# Side-chain swaps in a minibinder against NrdH-redoxin

The starting design is an 80-residue helical minibinder set against NrdH-redoxin from Methanomicrobiales. All structures and binding outcomes described here come from computation, not from experiment.

Target sequence: MGAGFIVYTLEFCPRCEILKEFLSNRQISYTIADMSSAKALTELRMNGVFVQEAPVLQSGKKFLTSKDLFTGDQVNEETVLQLC

Starting design: SLFDMMLKKMNMEELLRLFHIIYIIIEKLQRIVQRLEKKGDGDKKRIAKIRQIIIKLKEKAMRVDERLMIVYRQQKEQQN

Here is the predicted structure of the unmutated complex.
Amino acid sequence: MGAGFIVYTLEFCPRCEILKEFLSNRQISYTIADMSSAKALTELRMNGVFVQEAPVLQSGKKFLTSKDLFTGDQVNEETVLQLC
Amino acid sequence: SLFDMMLKKMNMEELLRLFHIIYIIIEKLQRIVQRLEKKGDGDKKRIAKIRQIIIKLKEKAMRVDERLMIVYRQQKEQQN
Repeated sequence: MGAGFIVYTLEFCPRCEILKEFLSNRQISYTIADMSSAKALTELRMNGVFVQEAPVLQSGKKFLTSKDLFTGDQVNEETVLQLC
Repeated sequence: SLFDMMLKKMNMEELLRLFHIIYIIIEKLQRIVQRLEKKGDGDKKRIAKIRQIIIKLKEKAMRVDERLMIVYRQQKEQQN
């Protein structure tokens, strides 16, 4: 449960901070990928993720975009927990 | 544009390579800007020129991204 999440982030991204805090508060482990990097962006495109907006949450081969993750500034809790 | 016409002839692998190369160049230019800004010896005209190059590269990368999405979707539909 705690391993395997990757959060794709950008600098100055309020939703990224909200998602990281949501995961940390629930003691869910994650690593960070810099979505402005060539490596992270290319990885996303290879997996059919074409969004420009952060955050993106990856669990294994499943990806959730910012639109999937949020209603307004609130994390869609059930959506994230179903990845666990 | 000639660039857009070139993109229409490229396959998925070629588009991914181009996308990656453009962002590698952007990364290197951003590091140069950061180094120049930390120096504090304001060569503001050089920094501004590099920032304009970065903007143009990001515009090109967005056009590559649009083609990638189209080609990716077409390939997945034919493979499934």

The binder's second helix lays L16, F19, H20, Y23, I24 and E27 along a largely helical stretch of the target, from S37 to M46. Its third helix brings D65, L68, M69 and Y72 to the target's R45 and the neighbouring N47, G48, F50 and Q52. Each variant carries one swap and is compared with the template, the best design up to that point.

## Y72F

Y72F leaves predicted binding essentially unchanged. On the binder's third helix, phenylalanine covers the target's N47, G48 and F50 just as tyrosine does, so the hydroxyl appears dispensable. The template keeps Y72.

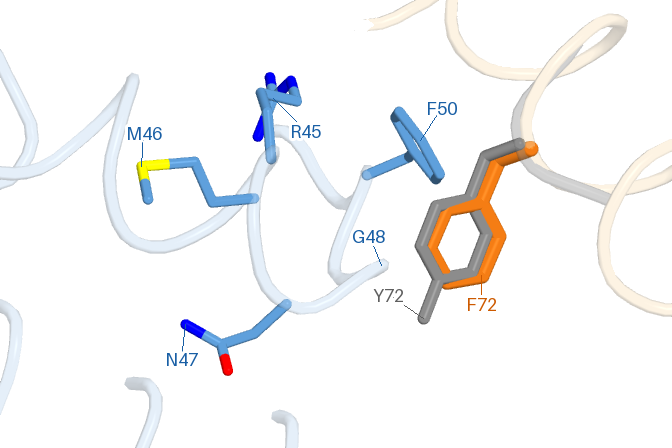
Y72F beside target N47, G48 and F50, with the old side chain gray, the new one orange and target residues blue. Throughout, dashed lines are the polar contacts of just the one model drawn; the description keeps to bonds found in a majority of the models.

## E27Y

With E27Y, predicted affinity stays about level, and the swap is not adopted. The second-helix glutamate rests against target S37 and A38 and hydrogen-bonds to the A38 backbone. Tyrosine makes no lasting contact, but the binder's H20 gains a bond to that backbone, which may compensate.

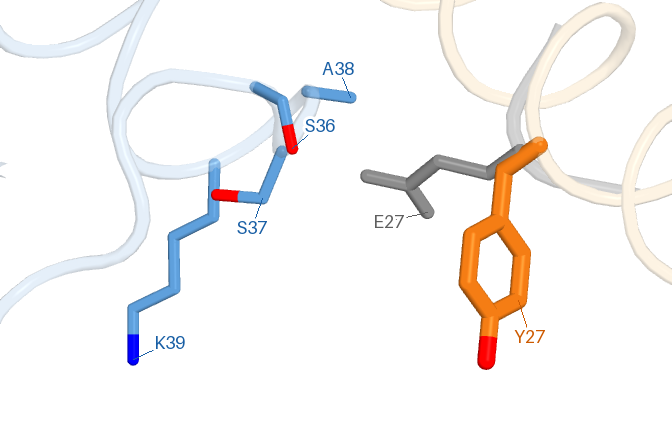
E27Y with target S36, S37, A38 and K39.

## E27L

E27L is predicted to impair binding severely. Leucine's side chain cannot hydrogen-bond to the target's A38 backbone as glutamate does, but the variant cannot be placed reliably on the target, so the cause is uncertain.

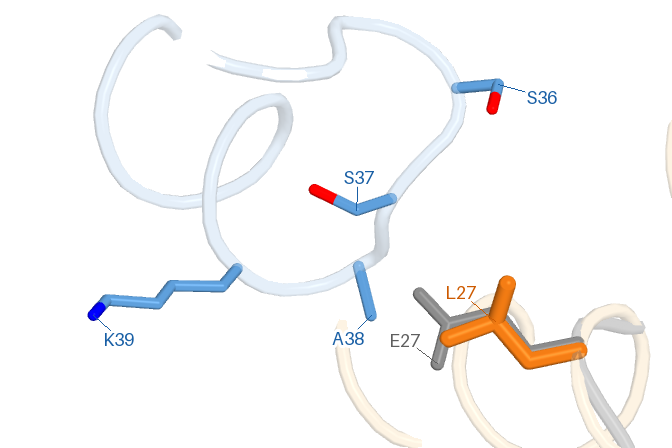
E27L, with the variant laid onto the earlier design's pose, near target S36 to K39.

## E27R

The E27R variant is predicted to bind worse. Arginine reverses the charge and gives up the hold on target S37 and A38, only grazing D34 and S36. It forms no salt bridge with D34 in return.

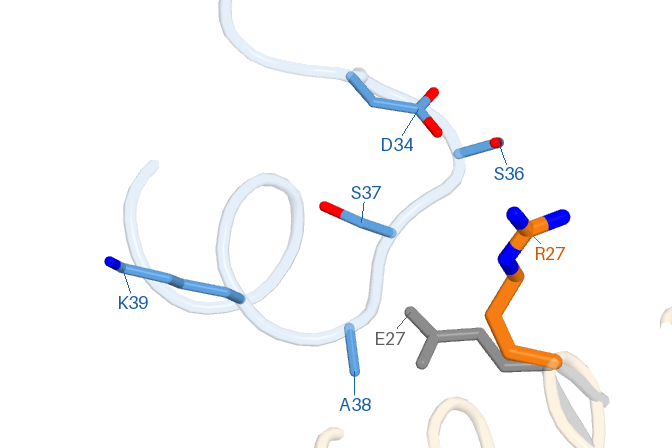
E27R with target D34 and S36 to K39.

## E27S

E27S makes little difference to predicted binding, and the template retains glutamate. The short serine has no persistent contact with the target, which suggests that glutamate's bond to the A38 backbone is not essential.

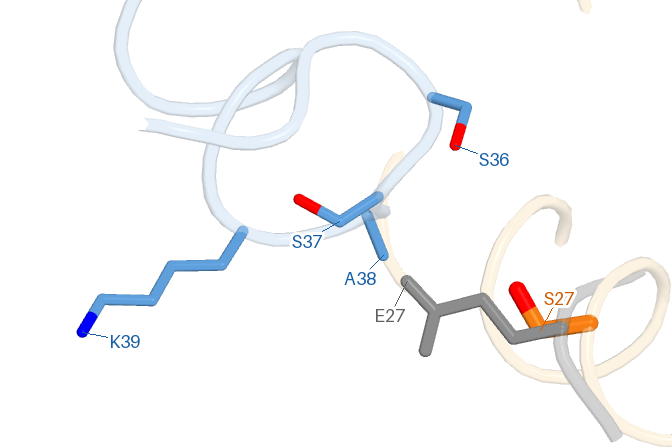
E27S near target S36 to K39.

## L68F

Predicted binding is weaker with L68F. Both side chains lie against target R45 and F50 from the third helix, but the binder's second helix adjusts: L16 trades R45 for T42, and F19 loses T42. The bulkier ring probably disturbs the packing of its neighbours.

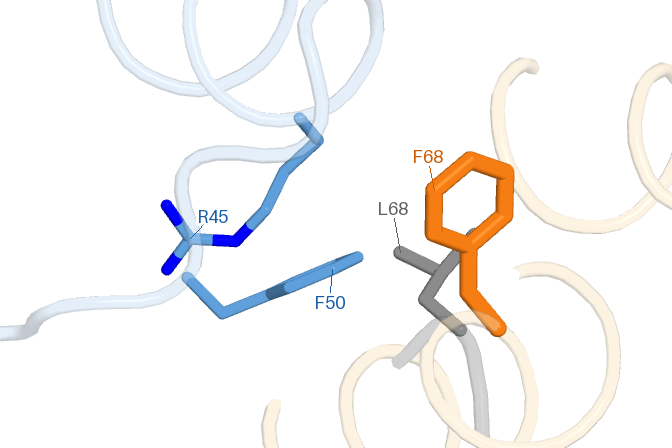
L68F against target R45 and F50.

## E27D

Predicted affinity is far lower for E27D. Aspartate keeps the charge but is a methylene shorter, and it loses the contacts with target S37 and A38. Serine and tyrosine lose them too without penalty, so the contacts do not explain the drop.

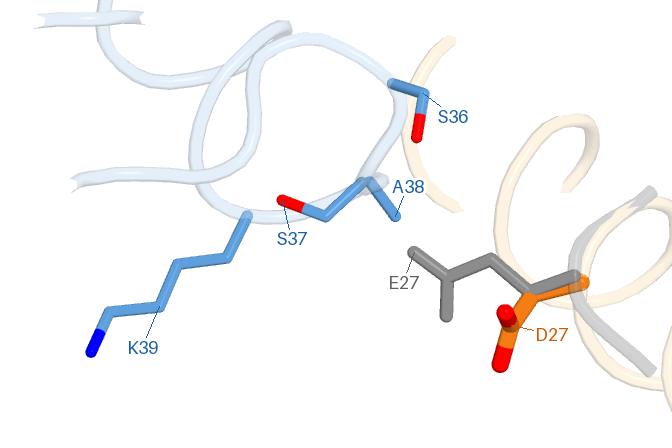
E27D alongside target S36 to K39.

## Y72N

Y72N is predicted to bind much worse. Asparagine still reaches target F50 but leaves N47 and G48 uncovered. Elsewhere, the binder's E27 slips from S37 and its D65 no longer lies snugly against R45. A small amide seems a poor substitute for a broad ring.

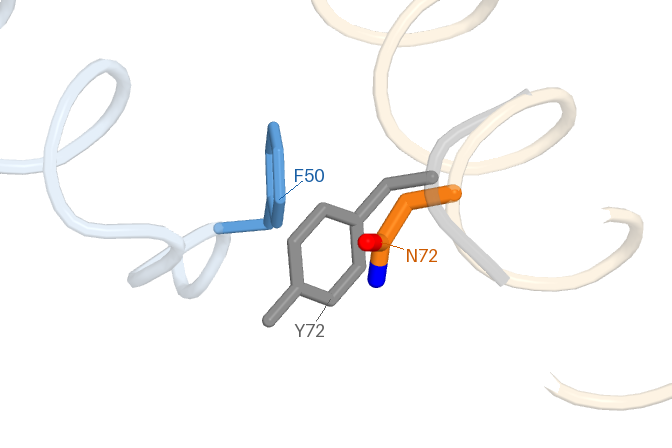
Y72N at target F50, with the old binder laid onto the new pose.

## Y72K

Y72K also weakens predicted binding greatly. Despite its length, lysine meets only F50 of the target, and the binder's E27 loses its packing against A38. Together with the phenylalanine and asparagine variants, this points to a need for a flat aromatic surface at position 72.

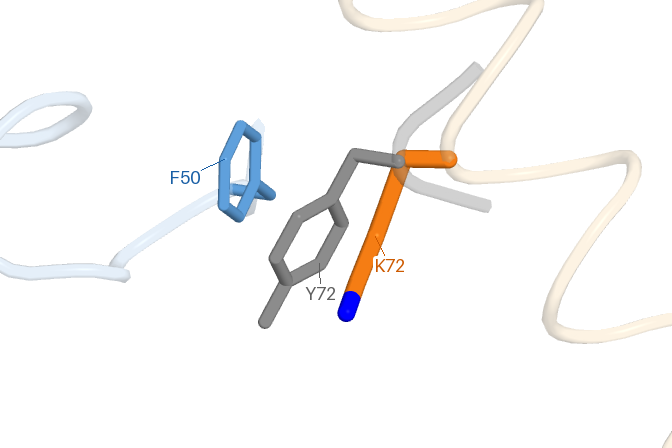
Y72K at target F50, with the old binder laid onto the new pose.

## D65K

D65K is predicted to impair binding sharply. The third-helix aspartate forms a salt bridge with target R45 and a hydrogen bond with Q52. The lysine variant has no dependable modelled position, plausibly because a positive charge now faces the arginine.

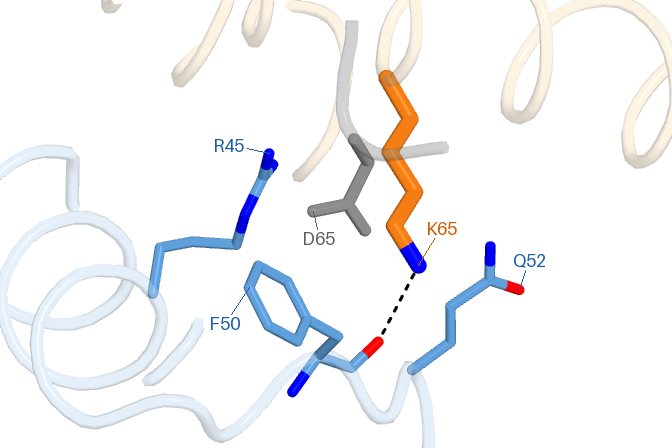
D65K with target R45, F50 and Q52.

## F19Q

Predicted affinity is lower with F19Q. The phenylalanine on the second helix sits against L41, T42 and R45 of the target helix, whereas glutamine only brushes L41 and R45. A flexible, polar side chain apparently fills this site less well.

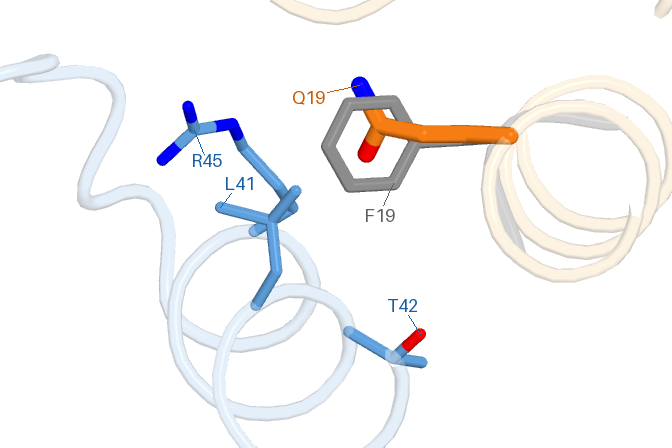
F19Q facing target L41, T42 and R45.

## M69L

The M69L variant is predicted to bind about as well as the template, which stays unchanged. Methionine and leucine each touch target F50 from the third helix, suggesting that either aliphatic shape suits the ring.

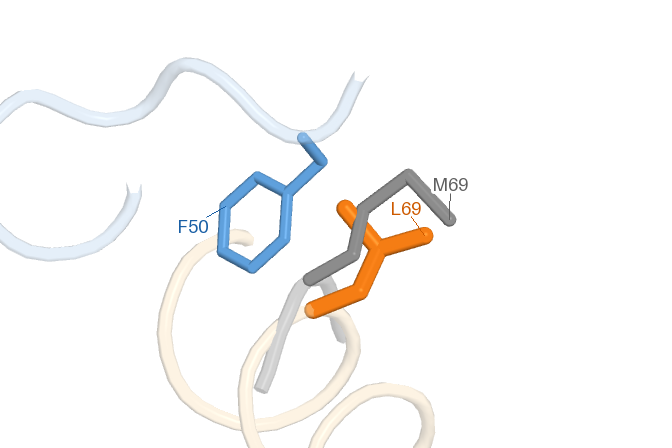
M69L next to target F50.

## H20Y

H20Y is predicted to improve binding, and this variant becomes the template. On the second helix, histidine touches target A38 and hydrogen-bonds to T42. Tyrosine gives up that bond but lies against both residues, so the gain may come from a larger side chain fitting the helix surface more fully.

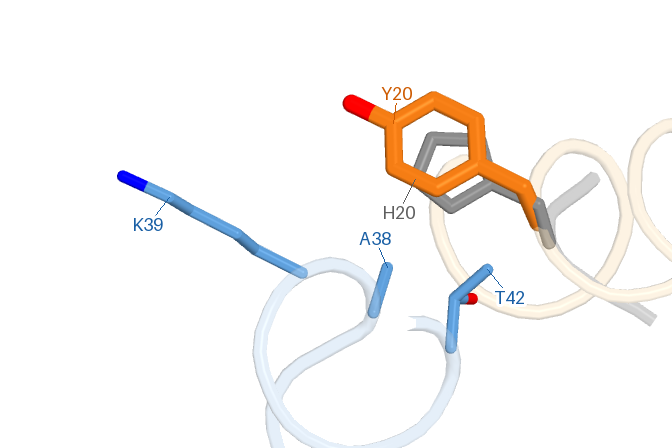
H20Y with target A38, K39 and T42.

## I24T

Adding I24T to the new template scarcely alters predicted binding, so isoleucine stays. The smaller, more polar threonine reduces the second helix's contact with target A38 at this position to a light touch, implying that it contributes little.

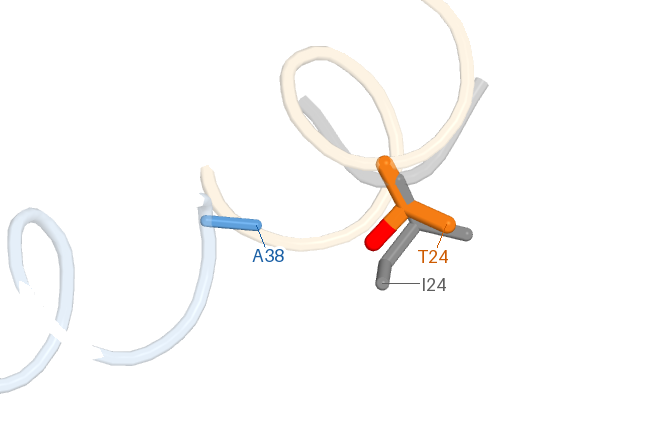
I24T beside target A38.

## F19W

Predicted binding is far weaker with F19W. Phenylalanine fits against target L41, T42 and R45, but the tryptophan variant yields no trustworthy arrangement of the complex. The indole may be too large; with the glutamine result, this suggests that both size and nonpolar character matter.

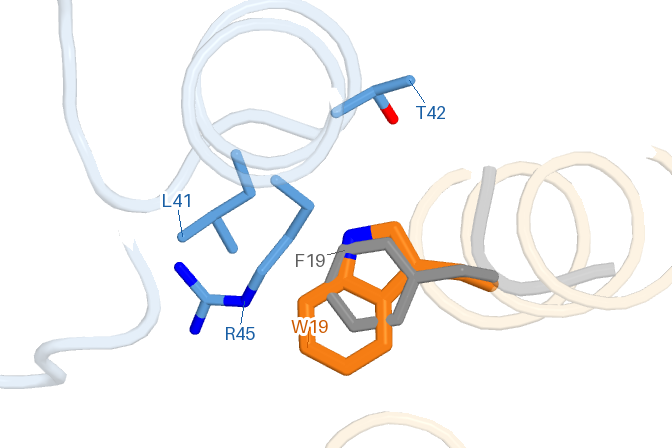
F19W with target L41, T42 and R45.

## Y20F

Y20F is predicted to bind much worse than the tyrosine template. Phenylalanine keeps target T42 but loses A38, and the binder shifts. Its Y23 exchanges L41 for K39, I24 leaves A38 and E27 leaves S37, while its M12 and M62 reach F50 and L41, respectively. The hydroxyl thus seems to help set the pose, although no hydrogen bond from it is seen to explain how.

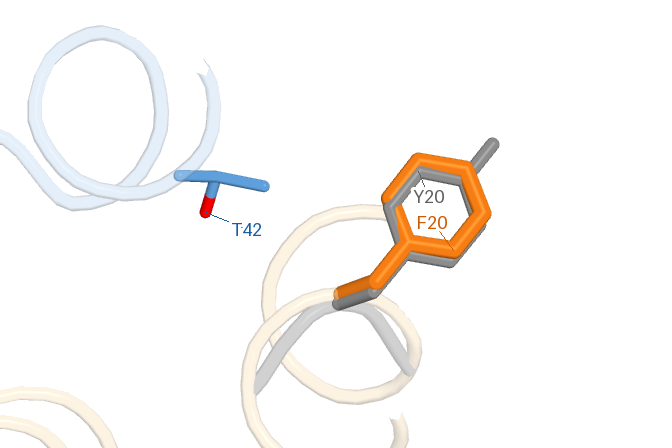
Y20F at target T42, with the old binder laid onto the new pose.

## L16M

L16M lowers predicted affinity steeply. Methionine meets target R45 and M46 from the second helix, as leucine does, but other binder contacts lapse: F19 with T42, L68 with R45, and Y72 with N47. Leucine's branched shape may brace the surrounding interface better than a flexible chain.

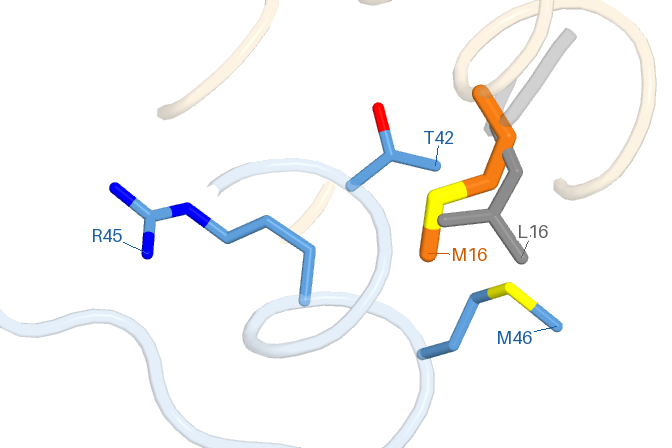
L16M among target T42, R45 and M46.

## Y23L

Predicted binding is stronger with Y23L, which joins H20Y in the template. This second-helix position touches target A38 and L41 both before and after, so the contacts alone do not account for the gain. A compact aliphatic side chain may simply match these nonpolar residues better.

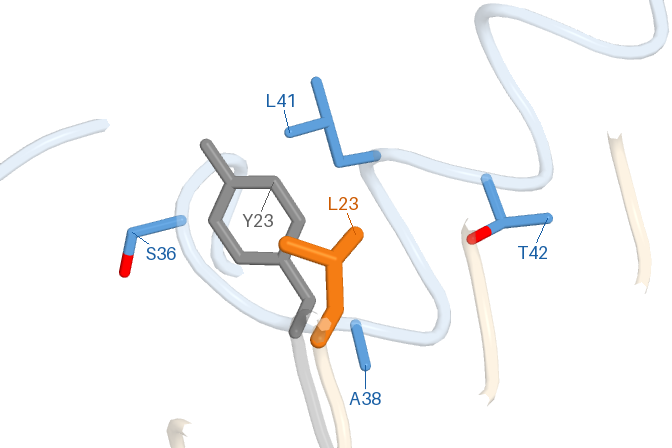
Y23L with target S36, A38, L41 and T42.

## K56R

K56R has no appreciable effect on predicted affinity and is not carried forward. Neither lysine nor arginine at this third-helix position engages the target steadily, and the charge is conserved.

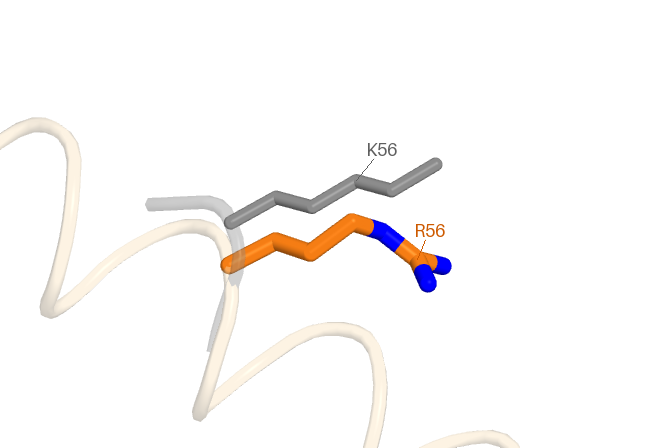
K56R, with no target residue close enough to be drawn.

## The design with H20Y and Y23L

The best design overall combines H20Y and Y23L and is predicted to bind far better than the starting design.

Final design: SLFDMMLKKMNMEELLRLFYIILIIIEKLQRIVQRLEKKGDGDKKRIAKIRQIIIKLKEKAMRVDERLMIVYRQQKEQQN

Its interface is modelled with confidence and keeps most of the original contacts. The binder's D65 retains its salt bridge with target R45, though not its bond to Q52, and Y72 covers G48 and F50 but no longer N47.

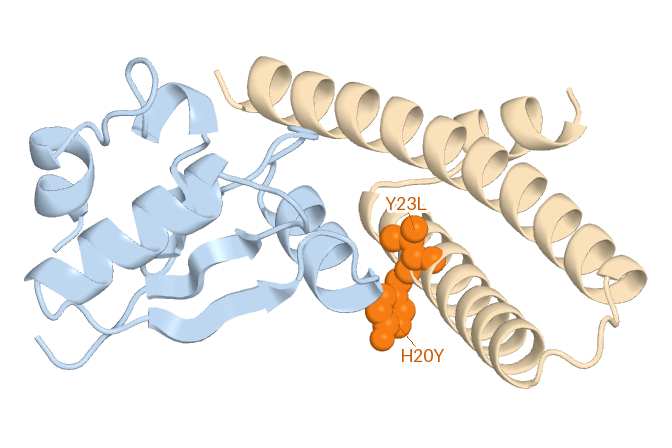
The whole final complex, target pale blue and binder pale orange, with side chains that differ from the start as orange spheres.

## What the target asks of a binder

The predictions favor closely fitted, mostly nonpolar side chains along the target helix from A38 to M46. On the binder, that means leucine at 16 rather than methionine, phenylalanine at 19 rather than glutamine or tryptophan, tyrosine at 20 rather than histidine or especially phenylalanine, and leucine at 23 rather than tyrosine.

Around the target's R45 and F50, they favor aspartate at binder position 65, leucine at 68 and an aromatic ring at 72. The substitutions to avoid here are lysine at 65, the bulkier phenylalanine at 68, and asparagine or lysine at 72.

Binder positions 24, 56 and 69 tolerate the swaps tried. Position 27 accepts glutamate, serine or tyrosine, but arginine and particularly leucine and aspartate are predicted to impair binding. Chemical resemblance is an unreliable guide against this target, since several conservative swaps bring large predicted losses.